# Reading a nanobody interface on ribosomal protein bL17

The surface this nanobody covers is built from the target's strands, with a helix and loops alongside, and it mixes exposed leucines with arginines and lysines. The target is bL17, a protein of the bacterial large ribosomal subunit. All structures and binding effects described here are predicted by computation, and none is measured.

Target sequence: MRHRKKGRSLSRTASHRKATLRNMATSLFRHERIETTTAKAKELRPYAERLITMARRGDLHSRRLAARHVADREVLGKLFTDIAPRFQERPGGYTRILKLGHRKGDAAEMALIELVERTDA

Starting nanobody: QVQLQESGGGLVQAGGSLRLSCAASGSISGFDYLGWYRQAPGKLRELVAAIFSNGRIRYADSVKGRFTISRDNAKNTVYLQMNSLKAEDTAVYYCNANNDGARYDEDYWGQGTQVTVSS

This is the structural model for those sequences.
Amino acid sequence: MRHRKKGRSLSRTASHRKATLRNMATSLFRHERIETTTAKAKELRPYAERLITMARRGDLHSRRLAARHVADREVLGKLFTDIAPRFQERPGGYTRILKLGHRKGDAAEMALIELVERTDA
Amino acid sequence: QVQLQESGGGLVQAGGSLRLSCAASGSISGFDYLGWYRQAPGKLRELVAAIFSNGRIRYADSVKGRFTISRDNAKNTVYLQMNSLKAEDTAVYYCNANNDGARYDEDYWGQGTQVTVSS
């Protein structure tokens, strides 16, 4: 039974989860709002907010670190030059999550996650 | 802990109006959003309207233009004005106060108030 094993057999699942987070964060910064499951939104929130914090620092080291997570060059630029400046006077809480209810089919609870300061606001 | 109590439900004719109130036992200004949800018999609970701490509002597509959410922070009360009611609006309506805080969620619900829209 079943204590989690250390090692390479778990890295594929961790790699898929990491890739999913990178893709969702890129979509969130591109569109400034996305709909996903509540579970994914809650997982994305701290990940995306750390990236905004890196972008608020604005230095080369922070940009290199963030680039590992936001591979799309245009979105990375938006994060640093457009999104992060909106939050310079805010110590945190850059995103919010609204529960939307359940989708048909699997009845998964859906949520909207969005930047609290958006271009269309 | 915050306790929420809905009121104002009842029987109303299609095309009519009804105003729901949600009284909170404490301050409502500290939540990320305040919302109204509804659950029809045999269906899952769904969002109707939400008002965020910064004043922005979101409505379900099915109620846009007919329903209006508002709040009175001095009275710790959230309102849902429901106009042009349809039979499909028949449900138990729940008030919700939600705070997705730094360490864990705060998610408070009232007991619900029945709204029945007759043809």

Residues are numbered sequentially along each chain, without an antibody numbering scheme. Each round alters the template, meaning the best design so far, and is compared with it. Every change is in the binder, either in its framework or in its three binding loops, CDR1, CDR2 and CDR3.

## Round 1: Y33K

Does predicted binding survive Y33K intact?

Result: No, it weakens sharply, and the template stays.

In the template, the binder's Tyr33 in CDR1 rests on the target's Leu98 and hydrogen-bonds to the backbone of its Lys99. With lysine, no reliable bound arrangement emerges, so there are no new contacts to read. Losing the ring and hydroxyl, while bringing positive charge to a basic surface, is a plausible cause.

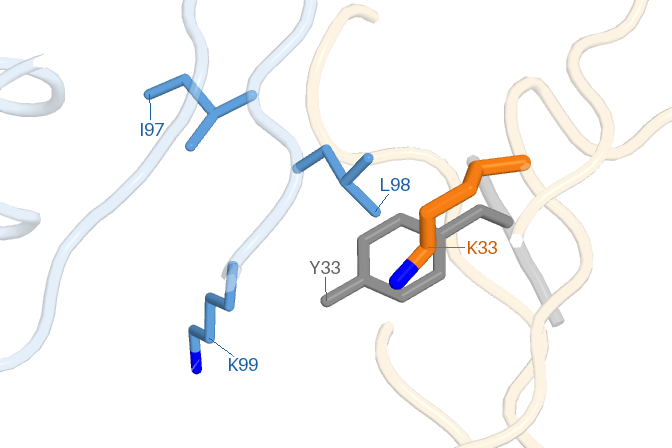
Y33K beside target Ile97, Leu98 and Lys99, with the old side chain in gray, the new one in orange and target residues in blue. Throughout, dashed lines are the polar contacts of just the one model drawn; only those that persist from model to model count as bonds in the text.

## Round 2: R58Y and D100Q

Is the variant with R58Y and D100Q predicted to bind better than the template, worse, or the same?

Result: Better, and it becomes the template.

In CDR2, Arg58 forms a salt bridge with target Glu35 but sits near the like-charged target Arg33. Tyrosine gives up both interactions and extends the contact with target Leu98 and Leu112 to Leu100. In CDR3, Asp100 reaches target Arg45 only through its backbone, whereas glutamine hydrogen-bonds to Arg45 and to the backbone of target Ile97, and lies against that isoleucine. Either change could be responsible.

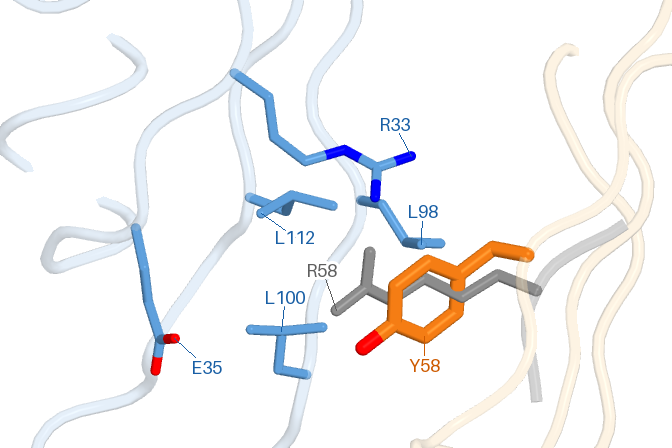
R58Y with target Arg33, Glu35, Leu98, Leu100 and Leu112.

## Round 3: F52W and Q100M

Do F52W and Q100M cost us anything in predicted binding?

Result: Yes, some binding is lost, so neither is kept.

Tryptophan at CDR2 position 52 covers target Arg96 and Leu98, just as phenylalanine does. Met100 touches target Lys42, Ile97 and Lys99 and has a backbone bond to target Arg45, but lacks glutamine's hydrogen bond to Ile97. The missing amide may matter, although the bulkier ring could also contribute.

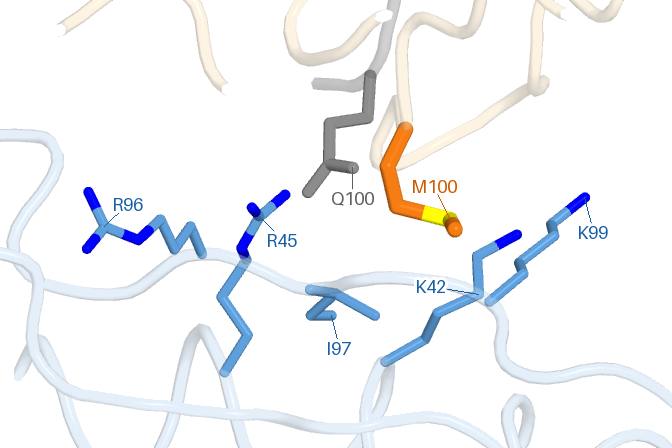
Q100M with target Lys42, Arg45, Ile97 and Lys99.

## Round 4: Y33F and Y58L

How would Y33F and Y58L change the modelled interaction?

Result: They would weaken it greatly, and both are discarded.

The variant has no dependable pose. Phe33 lacks the hydroxyl that bonds to the backbone of target Lys99, and Leu58 offers less surface than the tyrosine spanning target Leu98, Leu100 and Leu112. This round cannot separate those losses.

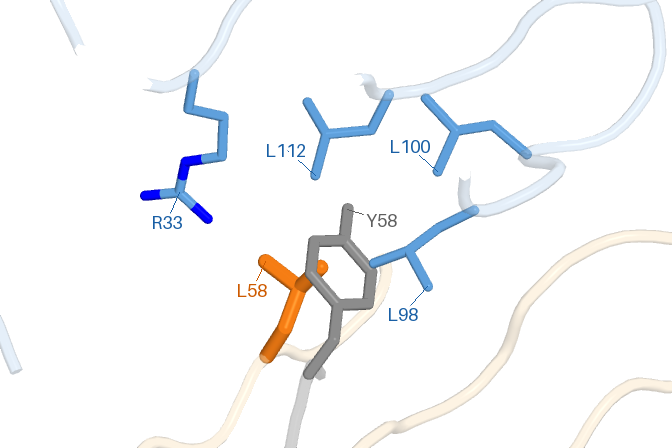
Y58L near target Leu98, Leu100 and Leu112.

## Round 5: N54E

Does binding come through N54E intact in the prediction?

Result: Yes, and it improves, so Glu54 joins the template.

The binder's Asn54 in CDR2 hydrogen-bonds to target Arg96, and glutamate turns that contact into a salt bridge. This change stands alone, so the gain belongs to it, most likely through the pairing of opposite charges.

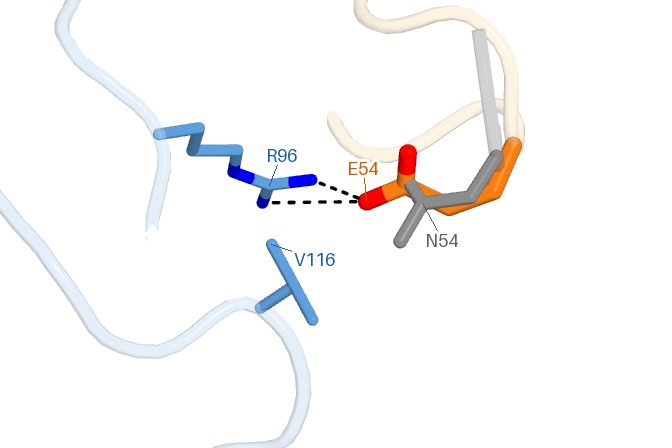
N54E with target Arg96 and Val116.

## Round 6: F52L and Q100Y

With F52L and Q100Y, is predicted binding better, worse or the same?

Result: Much worse, and the template stands.

Leu52 gives up phenylalanine's contact with target Leu98 and only grazes target Arg96 and Glu114. Tyr100 still touches target Ile97, but loses the hydrogen bonds to its backbone and to target Arg45. A large ring may be a poor substitute for the flexible amide, though the effect of Leu52 is mixed in.

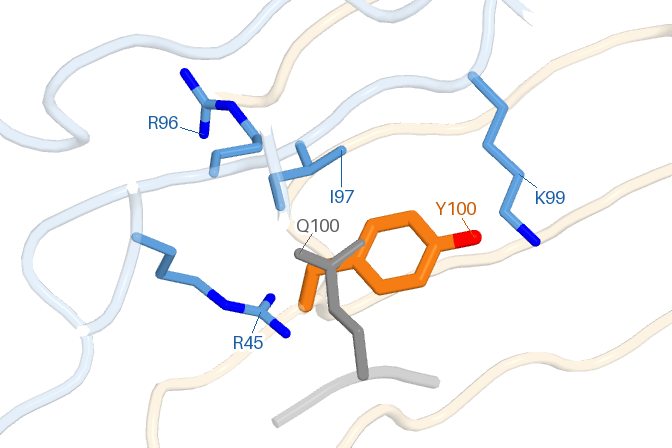
Q100Y with target Arg45, Arg96, Ile97 and Lys99.

## Round 7: R56F and Y104F

Is there a predicted cost to R56F and Y104F?

Result: No, binding roughly holds, but without a gain the template stays.

In CDR2, Arg56 lies near the like-charged target Arg96 and Arg118, while phenylalanine settles against Arg96. In CDR3, Tyr104 only brushes target Arg45, and Phe104 makes no lasting contact. Other contacts slip, including a backbone bond between the binder's Arg45 and target His102. Relief from repulsion may offset these losses, or all may be minor.

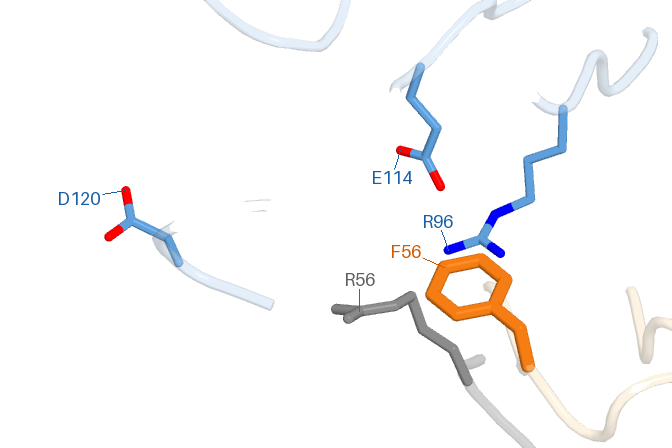
R56F with target Arg96, Glu114 and Asp120.

## Round 8: Y33L and E54K

What would Y33L and E54K do to the predicted interaction?

Result: They would weaken it severely, and neither is carried forward.

Leu33 keeps the contact with target Leu98 but cannot make tyrosine's bond to the backbone of target Lys99. Lys54 abandons the salt bridge with target Arg96 and finds target Glu117, at the price of sitting near target Arg90. Each change removes a polar anchor, so both are suspects.

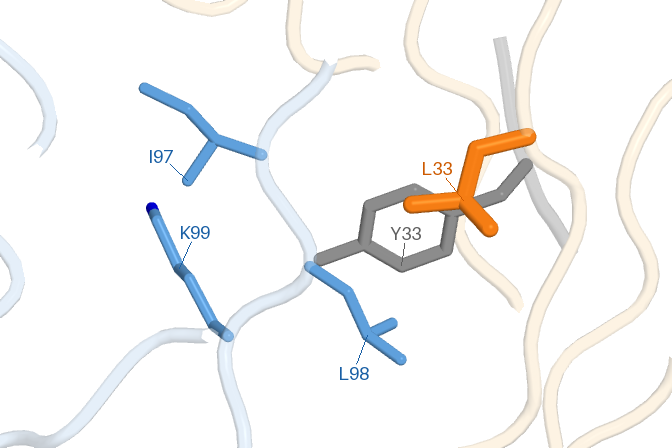
Y33L with target Ile97, Leu98 and Lys99.

## Round 9: Q100D

Does modelled binding survive Q100D intact?

Result: No, it weakens, and Gln100 stays.

Restoring the starting aspartate creates salt bridges with target Lys42 and Arg45, but loses glutamine's contact with target Ile97 and the bond to its backbone. The neighbouring binder Gly101 also lets go of target Arg45. The longer, neutral amide appears to fit better, even among positive charges. This suggests that D100Q contributes to the gain in round 2.

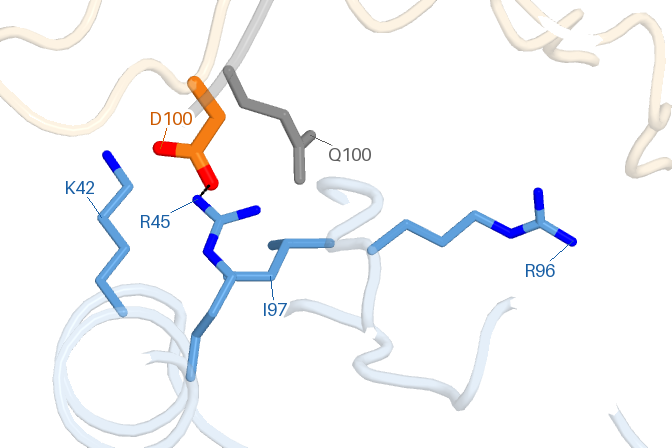
Q100D with target Lys42, Arg45 and Ile97.

## Round 10: D107E

Is the D107E variant expected to bind better than the template, worse, or the same?

Result: Worse, so Asp107 remains.

Either acid at this CDR3 position forms a salt bridge with target Lys99. With glutamate, however, binder Gln100 loses its hydrogen bond to target Arg45, and binder Asp105 no longer nestles against target Lys42. The extra methylene may force the loop to adjust, so matching the charge seems insufficient.

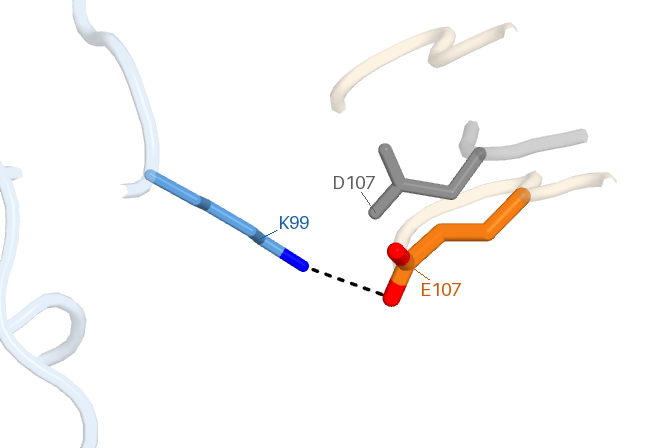
D107E with target Lys99.

## Round 11: E54Y and D105E

Do E54Y and D105E cost any computed binding?

Result: Yes, binding drops, and the template is unchanged.

Tyr54 hydrogen-bonds to target Arg96 and lies against it and target Val116, but the salt bridge is gone. In CDR3, Glu105 preserves aspartate's salt bridges to target Lys42 and Lys99 while losing its close fit against Lys42. Round 5 makes the lost charge at 54 a likely contributor, without clearing Glu105.

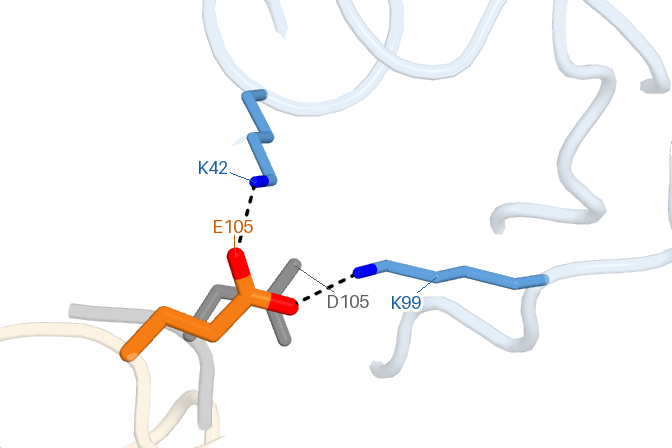
D105E with target Lys42 and Lys99.

## Round 12: F52G and Y104T

How would F52G and Y104T alter predicted binding?

Result: They would likely leave it about the same, and the template stays.

Glycine removes the ring covering target Arg96 and Leu98, and Thr104 loses tyrosine's faint touch on target Arg45. Meanwhile binder Tyr33 gains contact with Arg96, and binder Glu54 adds a salt bridge to target Arg90. These neighbours may compensate. Phe52 thus looks dispensable here, which shifts suspicion toward position 100 in rounds 3 and 6.

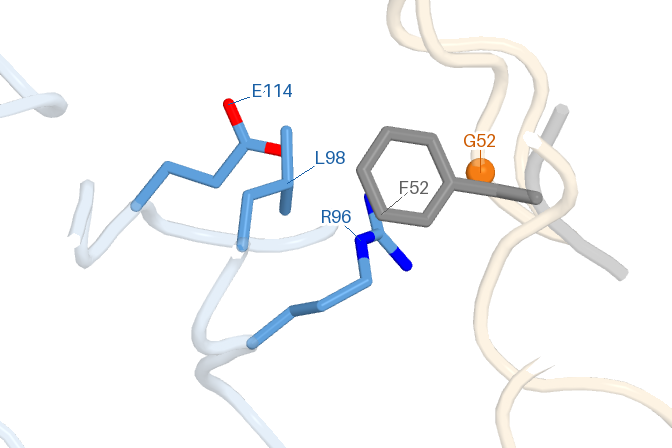
F52G with target Arg96, Leu98 and Glu114.

## Round 13: D32T and A102L

Does predicted binding stay intact after D32T and A102L?

Result: Yes, and it improves, so both enter the template.

In CDR1, Asp32 has no steady partner, and threonine only skims target Arg96. In CDR3, Ala102 hardly reaches target Arg45, whereas leucine lies against both Arg45 and Pro46 on the target's helix. The proline ring and arginine's carbon chain offer a nonpolar landing place. Leu102 is therefore the likelier contributor, though neither change is tested alone.

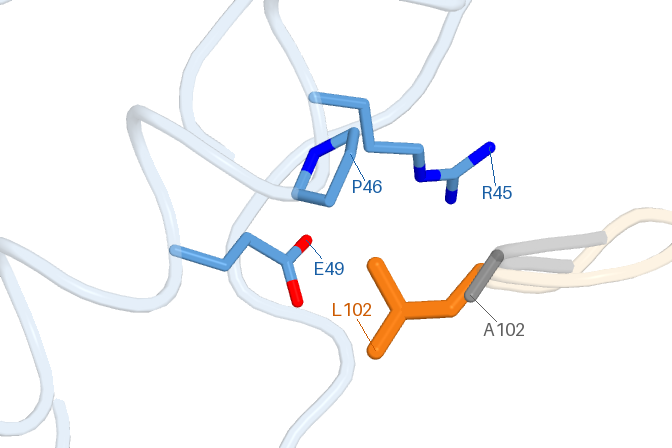
A102L with target Arg45, Pro46 and Glu49.

## Round 14: Y33E and Q100K

Do Y33E and Q100K make predicted binding better, worse or the same?

Result: Far worse, and both are dropped.

The binder shifts on the target. Glu33 leaves target Leu98 and Lys99 for target Ile97 and a salt bridge with target Arg45. Lys100 trades glutamine's hydrogen bonds for a salt bridge with target Glu49. Binder Leu47 loses its backbone bond to target Leu100, and binder Ala50 comes off Leu98. The new charge pairs apparently cannot repay the disrupted fit along the strand.

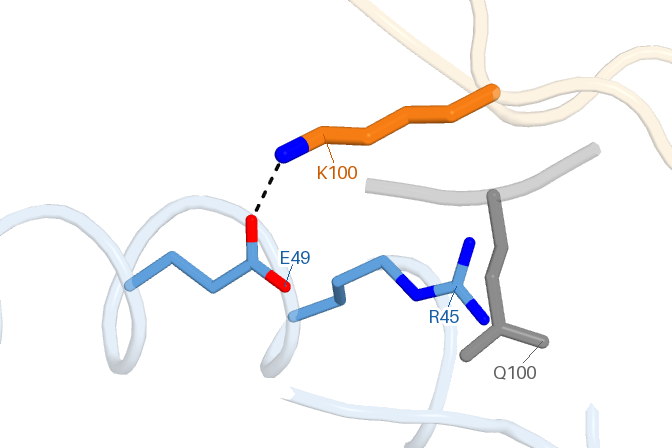
Q100K with target Arg45 and Glu49, the old binder laid onto the new pose.

## Round 15: G101W and D105Y

Do we pay anything in predicted binding for G101W and D105Y?

Result: Yes, binding declines, so neither is adopted.

Trp101 loses glycine's backbone bond to target Arg45 and makes only glancing contact with it. Tyr105 touches target Lys42, Ile97 and Lys99, but gives up aspartate's salt bridges to the lysines. Binder Leu102 also trades its close fit against Arg45 for a backbone bond. Added bulk seems a poor exchange for this loop's polar contacts.

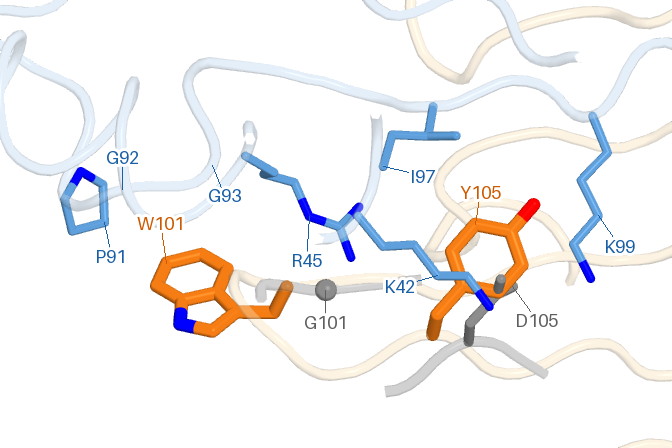
G101W and D105Y with target Lys42, Arg45, Ile97 and Lys99.

## Round 16: Y58L

How would Y58L alone affect the computed interaction?

Result: It would weaken it, and Tyr58 stays.

Leucine only brushes target Leu98 and Leu112 and misses target Leu100, all of which tyrosine covers. Reach and a broad face seem to count here, beyond being hydrophobic. The loss is milder than in round 4, hinting that Y33F adds damage there, although the templates differ.

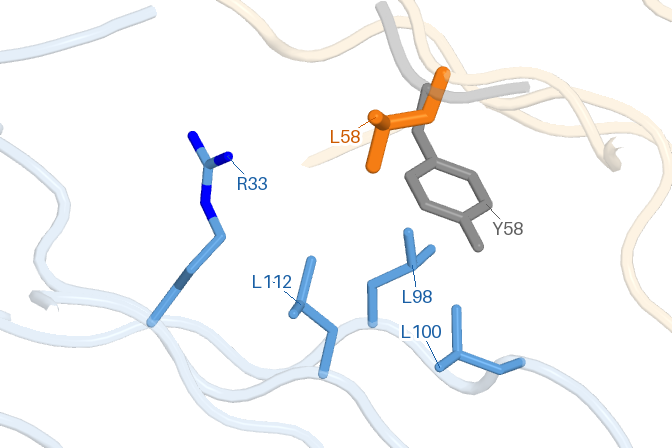
Y58L with target Arg33, Leu98, Leu100 and Leu112.

## Round 17: A50G and Q100N

Is predicted binding preserved with A50G and Q100N?

Result: No, it weakens greatly, and the template holds.

Glycine at CDR2 position 50 removes the methyl group touching target Leu98. Asn100 keeps glutamine's contacts with target Arg45 and Ile97. Elsewhere, binder Tyr33 loses its bond to target Lys99, and binder Tyr58 lifts off target Leu100. A cavity at position 50 may unsettle the centre of the interface, or the shorter amide may pull the binder out of place.

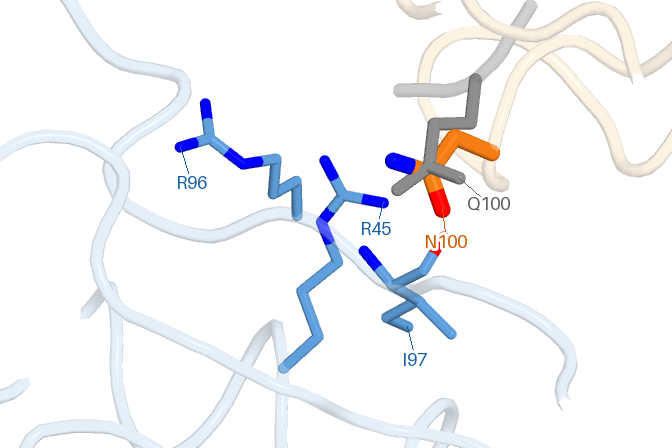
Q100N with target Arg45, Arg96 and Ile97.

## Round 18: R56S and Q100D

Against the template, is the variant with R56S and Q100D predicted to be better, worse or the same?

Result: Worse, and neither change is kept.

Ser56 escapes the repulsion from target Arg96 and Arg118 and hydrogen-bonds to Arg96, but loses the salt bridge that Arg56 makes with target Glu114 in this template. Asp100 pairs with target Arg45 and this time retains the contacts with target Ile97, while binder Leu102 slips off target Pro46. The outcome agrees with round 9, but shows that reaching Ile97 does not guarantee a good fit.

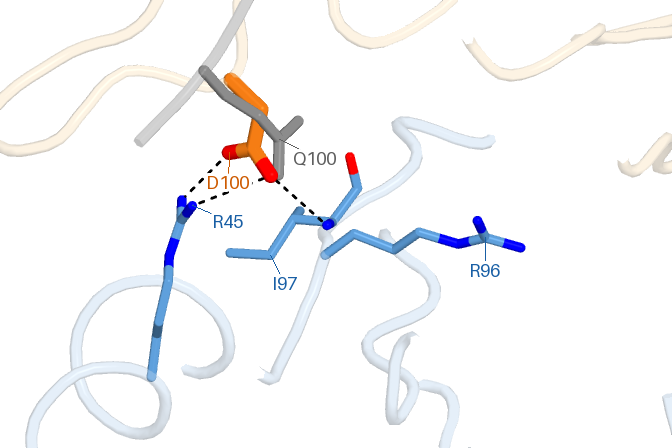
Q100D with target Arg45, Arg96 and Ile97.

## The final design

The best design is the template from round 13, carrying D32T, N54E, R58Y, D100Q and A102L. It is predicted to bind far better than the starting nanobody, and its interface is modelled with confidence.

Final sequence: QVQLQESGGGLVQAGGSLRLSCAASGSISGFTYLGWYRQAPGKLRELVAAIFSEGRIYYADSVKGRFTISRDNAKNTVYLQMNSLKAEDTAVYYCNANNQGLRYDEDYWGQGTQVTVSS

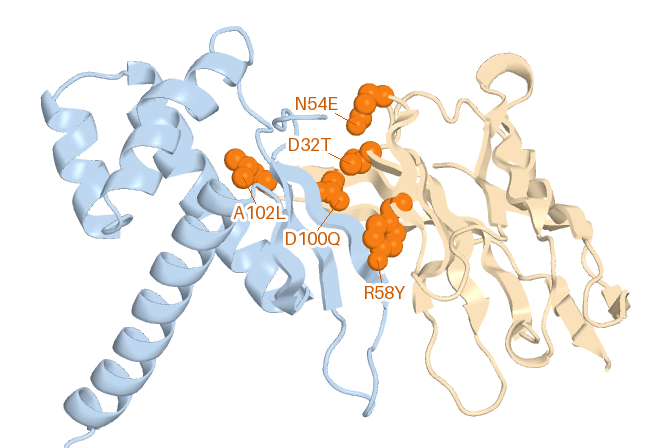
The whole final complex, with the target in pale blue, the binder in pale orange and side chains that differ from the start as orange spheres.

## What this target wants from a binder

The predictions favor a binder that covers the target's Leu98, Leu100 and Leu112 and hydrogen-bonds to the strand backbone there. Binder Tyr33 looks central, since every variant replacing it fares far worse, although only lysine is tested alone. Position 58 favors tyrosine's broad ring over leucine. Binder Ala50 and the framework's Leu47 complete the nonpolar cover, while Leu47 and Tyr37, neither of them varied, also bond to the target's backbone.

Around this centre, the models favor glutamate at binder position 54 for target Arg96, and the short aspartate at 107 for target Lys99. Binder Asp105 pairs with target Lys42 and Lys99, and neither variant replacing it helps. At binder position 100, neutral glutamine linking target Arg45 and Ile97 does best, with Gly101 beside it and Leu102 against the target's helix. Binder positions 52, 56 and 104 appear more tolerant, though only paired changes test them.

The predictions argue against removing the Tyr33 hydroxyl, shrinking the side chains around the target's leucines, lengthening Asp107, and trading CDR3's polar contacts for bulk. They also warn against adding charge simply because the target is basic, since new salt bridges can come with weaker predicted binding when the surrounding fit suffers.